# Matching a minibinder to a mixed polar and nonpolar surface

How does a small protein grip a surface where oily side chains lie among charges and hydroxyl groups? Covering nonpolar atoms is usually favorable, but burying a polar group is costly unless it finds a partner to replace the water it loses. That is the problem posed by a largely helical site on a DUF4214 domain-containing protein from *Aurantimonas endophytica*.

Target sequence: MALTTHDVIGYYSLILGEKPEPMEVAYYLQMFEDVWSLRQRLEFIANCRASSALSARTHQAAPAENHATASIKN

Starting minibinder, 90 residues: MSEEMKERQLELLLGELREIAGYLERQGDPEMERPIELIEEAIELFEAVANGEDFEEVKEEIIELLEELEGQSEQMARVAQPYLTVIRKM

Folding the sequences together gives this model.
């Protein structure tokens, strides 16, 4: 019924792919009272991270200077 | 809650807000312009605390920003509400 330490460790690891530190466990226990809400937040964070990883690969692939109009004014 | 624990939780909050702001910026949705502004203003206040400002001096301003974020949409309310829960207890 209530959210437990084991719930947080398990879902954090499953969804984010890494083990949480004790402080992170305490943090999520403070925020949420049920597994459903915890999972929704962790999945949202995972989506944010997936988006960031894609952006990082794009930046790595195209580090060249842009010929944007801003360069004309300088 | 100890001051050390509070400081660590503020660092976690800041990190998550940075991830969320970056995600929303990458979406490019014009409807997210105001939510992004609110999150970035909150980030600036959390960064000020991380650099030595007194959390109690900015706490209410952070709450006001997050309450305005909560009012933007149902999606943003789900984003903001857990952070408000933690901050109000600090």
């Amino acid at each position: 019924m209530a959210l437990t330490t084991h719930d947080v460790i398990g879902y954090y690891s499953l969804i984010l792919g890494e083990k949480p530190e004790p402080m992170e466990v305490a943090y999520y226990l403070q925020m949420f009272e049920d597994v459903w809400s915890l999972r929704q937040r962790l999945e949202f964070i995972a989506n944010c991270r997936a988006s960031s990883a894609l952006s990082a690969r794009t930046h790595q692939a195209a580090p060249a200077e842009n010929h944007a109009t801003a360069s004309i004014k300088n | 809650m100890s001051e050390e624990m509070k400081e660590r939780q503020l660092e976690l909050l800041l990190g998550e807000l940075r991830e969320i702001a970056g995600y929303l910026e990458r979406q490019g949705d014009p409807e997210m312009e105001r939510p992004i502004e609110l999150i970035e203003e909150a980030i600036e206040l959390f960064e000020a605390v991380a650099n030595g400002e007194d959390f109690e001096e900015v706490k209410e301003e952070i709450i006001e920003l997050l309450e305005e974020l909560e009012g933007q949409s149902e999606q943003m309310a789900r984003v903001a509400q857990p952070y408000l829960t933690v901050i109000r207890k600090m």

All structures and outcomes here are computed rather than measured, with each change judged by how a structure predictor rates the interface.

The binder meets the target with helices 1 and 4. Helix 1 runs from the target's M23 and Y27, past F44 and I45, to C48, R49 and S51. Helix 4 lies against the target's M31, F32, R41 and F44. Each round makes substitutions in the parent, the best design so far, and is compared with it.

## Round 1: R78M

With R78M in helix 4, the design is expected to bind about as well as the parent. Binder R78 hydrogen bonds to target R41 through its backbone, and methionine keeps that bond. A main-chain interaction need not depend on the side chain, which may explain why removing the charge matters so little. The parent stays.

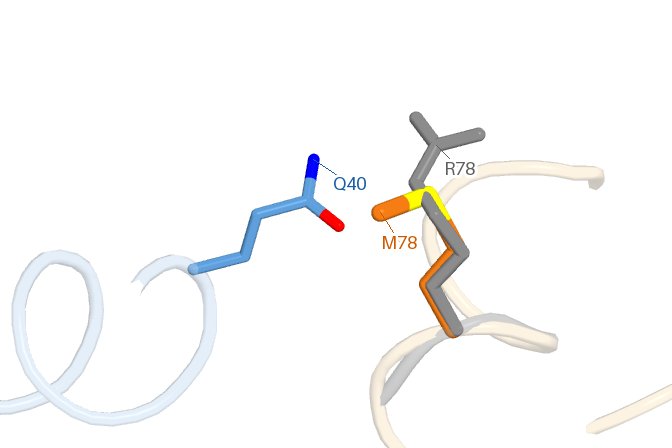
R78M near target Q40, with the old side chain in gray, the new one in orange and target residues in blue. Throughout, dashed lines are the polar contacts of just the one model drawn; some don't hold up in repeat predictions, and the text doesn't count them.

## Round 2: V79I

V79I, one position along, leaves predicted binding essentially unchanged. Valine packs against target F44 and makes a backbone hydrogen bond to target R41, and isoleucine does the same. Both are nonpolar and beta-branched, and the extra carbon reaches no new partner. The substitution is not kept.

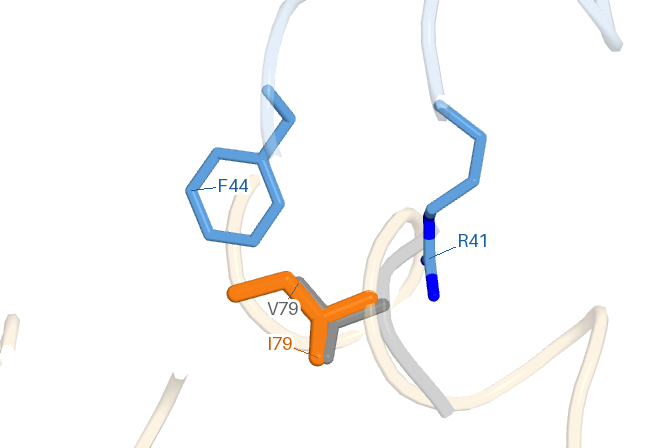
V79I beside target R41 and F44.

## Round 3: E19L

E19L, in helix 1, is expected to make a much stronger binder. The glutamate forms a salt bridge with target R49, whereas leucine packs against both R49 and C48. Elsewhere, binder Q9 gains contact with target M23, and binder R26 loses its hydrogen bond to the backbone of target C48.

Why would giving up a salt bridge help? Near a protein surface, water competes for both charges, so the pair often yields little net benefit. Arginine also has a hydrocarbon stem, and leucine probably gains more by covering that stem and the neighboring cysteine. This variant becomes the parent.

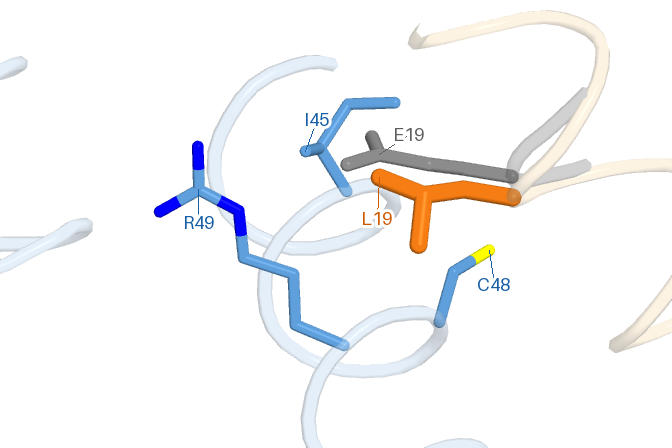
E19L with target I45, C48 and R49.

## Round 4: L12M

A weaker binder is expected from L12M. In helix 1, leucine rests against target M23, E24 and Y27, while methionine keeps E24 and Y27 but leaves M23. Binder Q9 also leaves M23 and gains a hydrogen bond to target Q30. The flexible, unbranched methionine may fit this parent's interface less snugly, and L12 is retained.

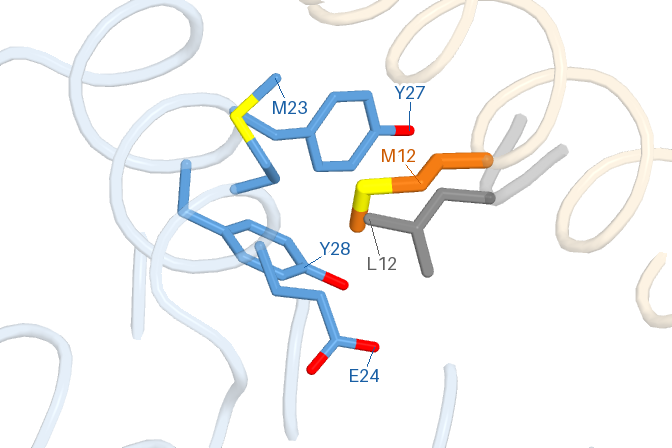
L12M among target M23, E24, Y27 and Y28.

## Round 5: L19E + Q72V

Together, L19E + Q72V are expected to give a far weaker binder. Position 19 trades its packing on target C48 and R49 for the original salt bridge. Binder R26 regains its bond to the C48 backbone and binder Q9 bonds to target Q30, while binder L12 loses target M23. Position 72, in helix 3, makes no lasting contact with the target as either residue.

Undoing round 3 is a plausible cause, but valine is a poor helix former and could affect the binder itself. This pair cannot separate the two effects, and neither substitution is kept.

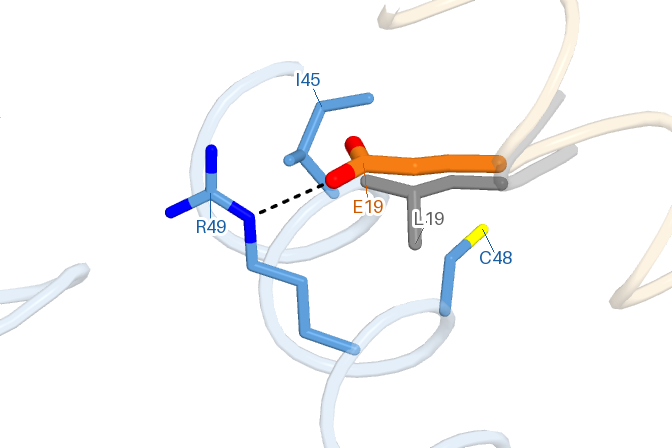
L19E with target I45, C48 and R49.

## Round 6: V79I + T85V

The helix 4 pair V79I + T85V is expected to be a stronger binder than the parent. I79 preserves the packing on target F44 and the backbone bond to target R41. Binder T85 only grazes target Q30, and valine, which has a methyl in place of the hydroxyl, brushes both Q30 and M31.

A more nonpolar edge beside M31 could help, though such light contacts explain little. V79I alone made no difference on an earlier parent and T85V is not tested alone, so the gain belongs to the pair. Both are carried forward.

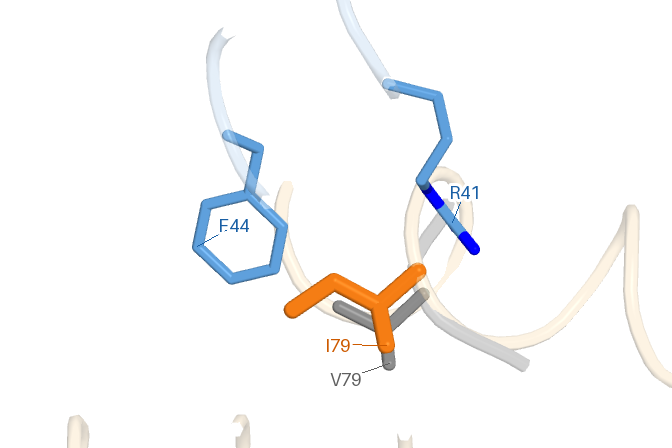
V79I next to target R41 and F44.

## Round 7: Q75L

Q75L is expected to be neither a stronger nor a weaker binder. Although it sits in helix 4, position 75 has no persistent target contact as glutamine or as leucine. The added nonpolar surface apparently has nothing on the target to cover, and the parent is unchanged.

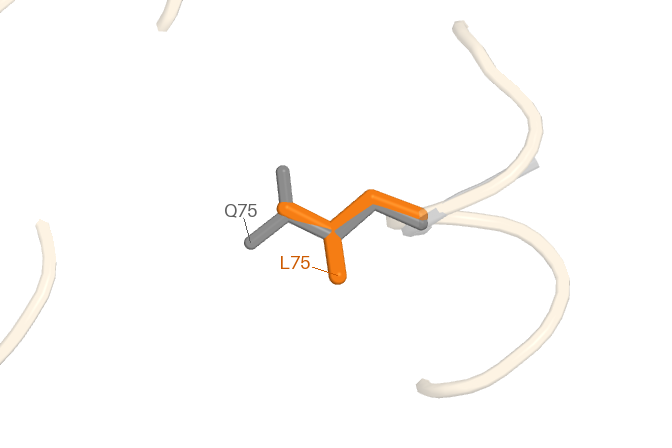
Q75L, with no target residue near enough to be drawn.

## Round 8: E16I

Predicted binding falls sharply with E16I. Binder E16, in helix 1, hydrogen bonds to target Y27 and Y28 while packing against Y27 and I45. With isoleucine, the binder cannot be placed on the target with confidence, so its new contacts are unknown.

Isoleucine offers nothing to the tyrosine hydroxyls, which suggests that this glutamate does work that packing alone cannot replace. Compare round 3: the same amino acid can have very different value one helical turn away. E16 stays.

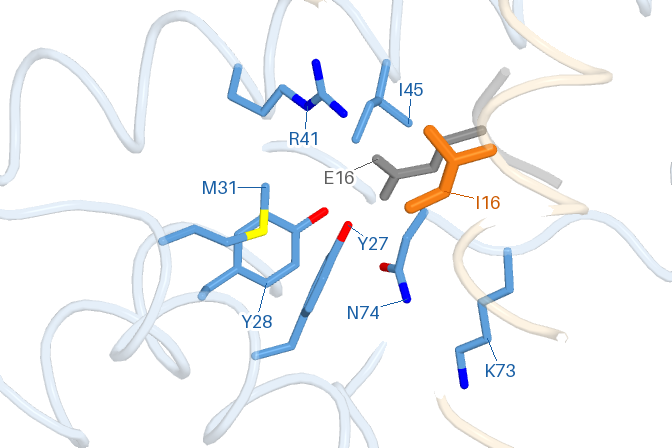
E16I with target residues including Y27, Y28, M31, R41 and I45.

## Round 9: E16D + Y83K

E16D + Y83K is likewise expected to be a much weaker binder. In the parent, E16 engages the target's tyrosines, and Y83 of helix 4 packs on target M31 and R41 and hydrogen bonds to R41. The variant has no reliable modelled position on the target.

Aspartate keeps the charge but is one carbon shorter and may not reach its partners. Lysine removes an aromatic ring and brings a positive charge toward an arginine. Either could be responsible, and both are discarded.

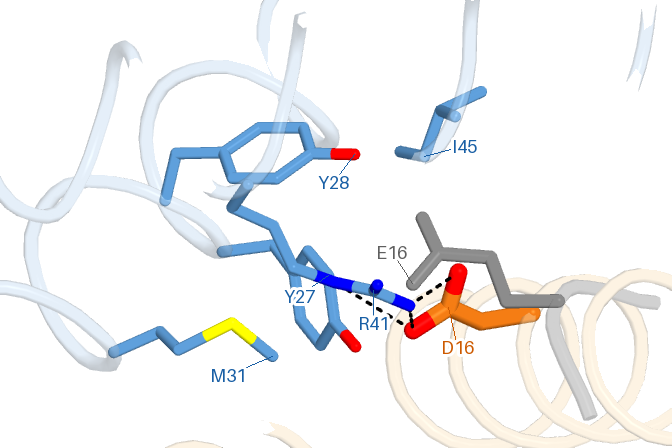
E16D with target Y27, Y28, M31, R41 and I45.

## Round 10: V85F

Enlarging position 85 with V85F is expected to weaken binding. Valine lightly touches target Q30 and M31. Phenylalanine extends to target E33 as well, but its contacts remain glancing, and binder Q9 loses target M23. The ring seems to find no pocket at this partly polar rim, although the contacts do not fully explain the decline. V85 remains.

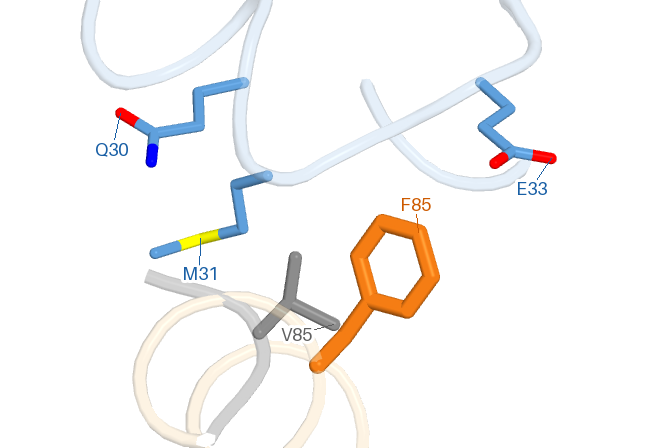
V85F near target Q30, M31 and E33.

## Round 11: L19E

On its own, L19E is expected to give a weaker binder. The salt bridge to target R49 again replaces packing on C48 and R49. Binder R26 recovers its bond to the C48 backbone, and binder Q9 loses target M23.

This reverses the contact changes of round 3 and supports a preference for leucine, which is kept. The drop is smaller than in round 5, but the parents differ, so the gap cannot simply be assigned to Q72V.

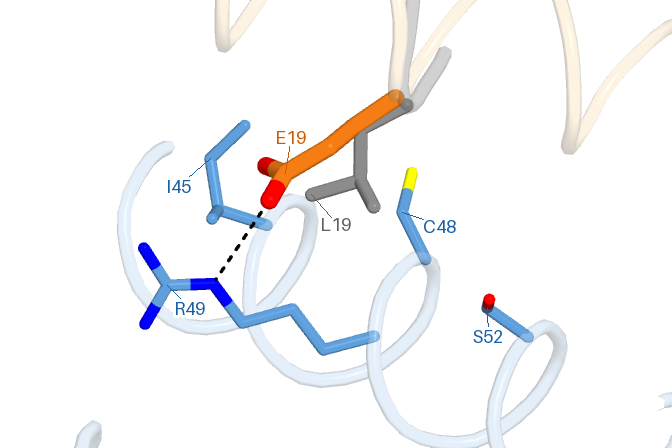
L19E with target I45, C48, R49 and S52.

## Round 12: E16R

A far weaker binder is expected when E16R reverses the charge at position 16. The parent's hydrogen bonds to target Y27 and Y28 give way to a complex too uncertain to interpret. Arginine is longer than glutamate, donates hydrogen bonds instead of accepting them, and might be repelled by target R41. It is not adopted.

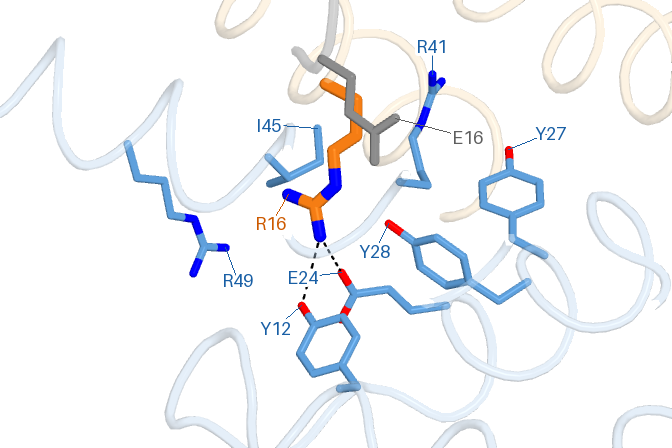
E16R with target residues including E24, Y27, Y28, R41, I45 and R49.

## Round 13: E16F

E16F also brings a large loss in expected binding. An aromatic ring might seem a natural neighbor for target Y27 and Y28, yet no dependable arrangement emerges. Like isoleucine, phenylalanine cannot reproduce the carboxylate's hydrogen bonds, and its bulk may add crowding. The parent keeps E16.

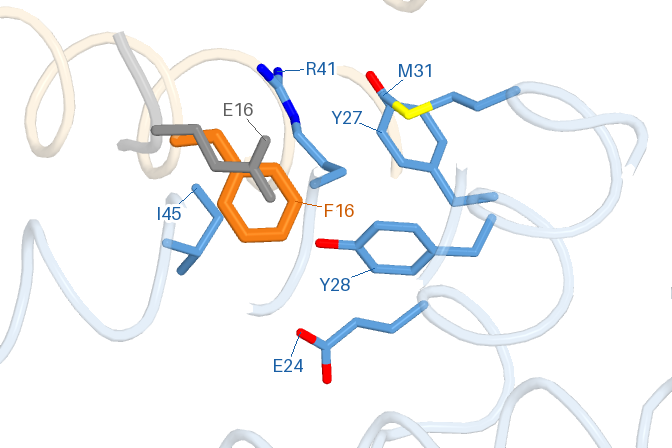
E16F among target E24, Y27, Y28, M31, R41 and I45.

## Round 14: L12M

Made in the parent that carries I79 and V85, L12M is expected to bind about equally well. Methionine again leaves target M23 and keeps E24 and Y27, but here it also reaches Y28. Binder E4 picks up contact with M23 as binder Q9 loses it.

These additions may offset the loss seen in round 4, a reminder that a substitution's effect can depend on its background. With no gain, leucine stays.

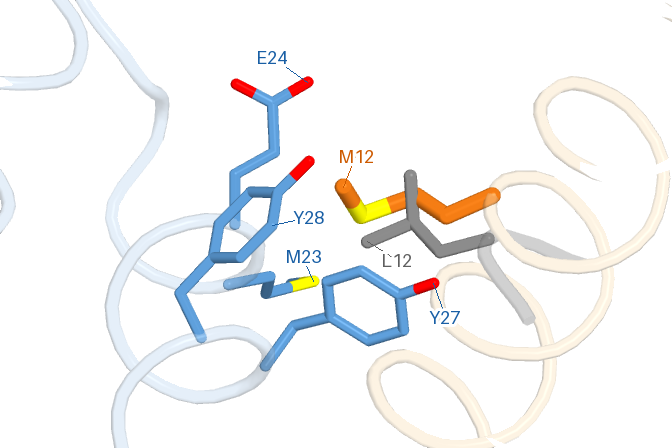
L12M with target M23, E24, Y27 and Y28.

## Round 15: M5S + E16F

Combining M5S + E16F in helix 1 is expected to produce a much weaker binder. In the parent, M5 only skims target M23, while E16 bonds to target Y27 and Y28. The variant cannot be positioned reliably. E16F alone is enough for such a result, so all this shows about serine is that it offers no rescue. Neither is kept.

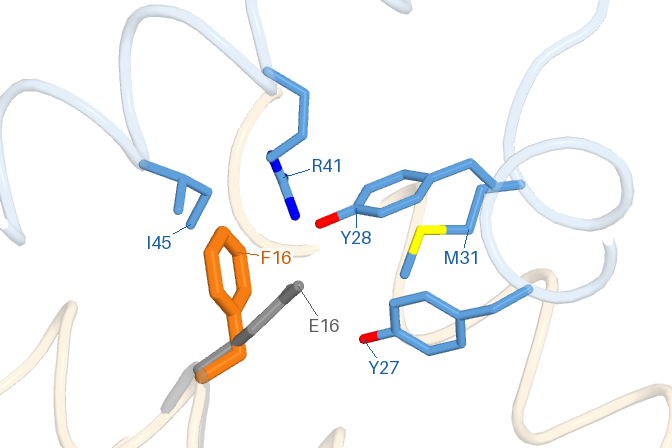
E16F with target Y27, Y28, M31, R41 and I45, the variant laid onto the parent's pose.

## Round 16: L12F

With L12F, the design is expected to be a weaker binder. Phenylalanine gives up target M23, keeps E24 and Y27, and adds Y28 and M31. Binder Q9 trades M23 for a backbone hydrogen bond with target Y27, and binder Y23 reaches target N47. However, binder L13 no longer packs on Y27, and binder E16 loses its hydrogen bond to that tyrosine.

The larger ring appears to make its contacts at its neighbors' expense, disturbing the sensitive glutamate. L12 is retained.

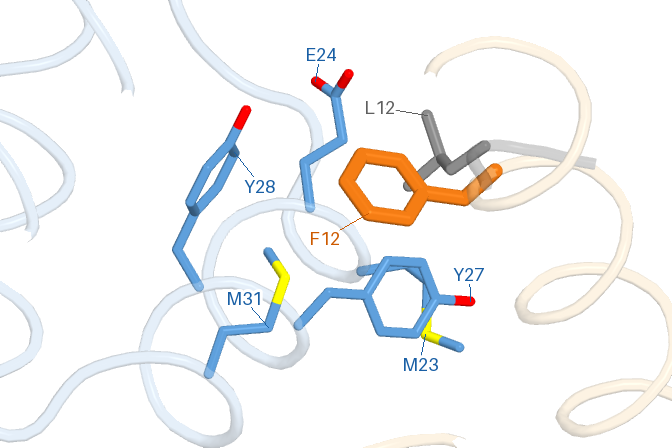
L12F among target M23, E24, Y27, Y28 and M31.

## Round 17: Y83F

Removing a hydroxyl with Y83F is expected to yield a stronger binder. The ring still packs against target M31 and R41, but its hydrogen bond to R41 is gone, as are the backbone bond from binder R78 to R41 and the contact of binder Q9 with target M23. In exchange, binder E16 forms a salt bridge with R41, and binder L19 packs on target I45.

One reading is that losing the hydroxyl frees R41 to pair with the glutamate. Held among the target's tyrosines, this charge pair may be better sheltered from water than the one surrendered at position 19. F83 is carried forward.

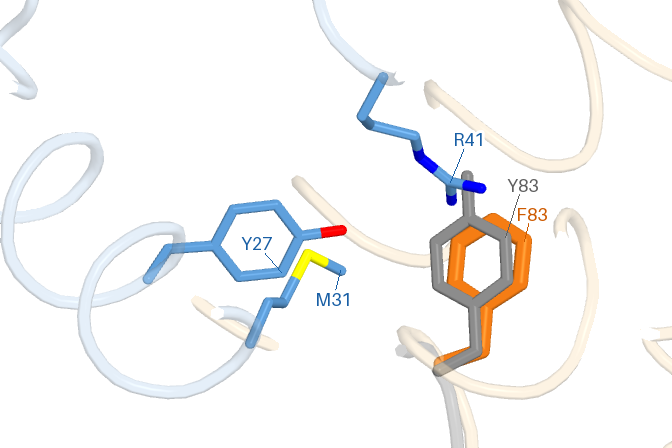
Y83F with target Y27, M31 and R41.

## The resulting design

The best design overall carries E19L + V79I + Y83F + T85V. Its interface is predicted with confidence, and it is expected to be a far stronger binder than the starting sequence.

Final sequence: MSEEMKERQLELLLGELRLIAGYLERQGDPEMERPIELIEEAIELFEAVANGEDFEEVKEEIIELLEELEGQSEQMARIAQPFLVVIRKM

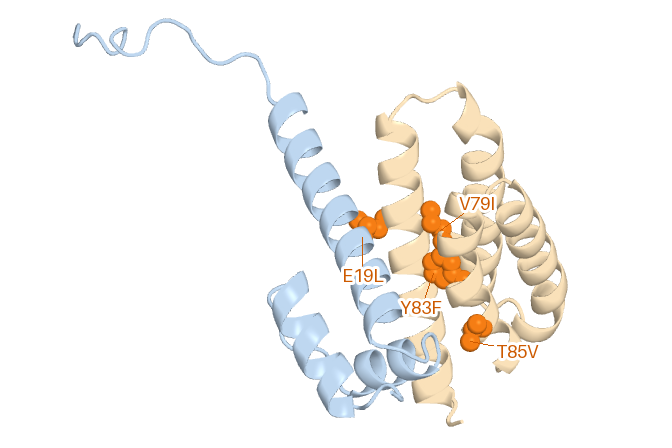
The whole final complex, with the target in pale blue, the binder in pale orange and side chains that differ from the start as orange spheres.

## What this target wants from a binder

The predictions favor a polar anchor surrounded by well-fitted nonpolar side chains. The anchor is glutamate at binder position 16, which hydrogen bonds to target Y27 and Y28 and pairs with R41. Isoleucine, phenylalanine and arginine there are all strongly disfavored, as is aspartate in the one combination tested.

Along helix 1, the predictions favor leucine over glutamate at 19, covering target I45, C48 and R49. At 12, beside target E24 and Y27, leucine is preferred, with methionine at best its equal. In helix 4, phenylalanine suits 83, against target M31 and R41, and I79 and V85 are favored as a pair. Binder L13, I20, Y23, P82 and V86 supply further packing, and Q9, R26 and K89 add hydrogen bonds, though none of these was varied.

The substitutions tried at 75 and 78 offer no predicted gain. The models argue against a bulky ring at 12 or 85, and most strongly against disturbing E16.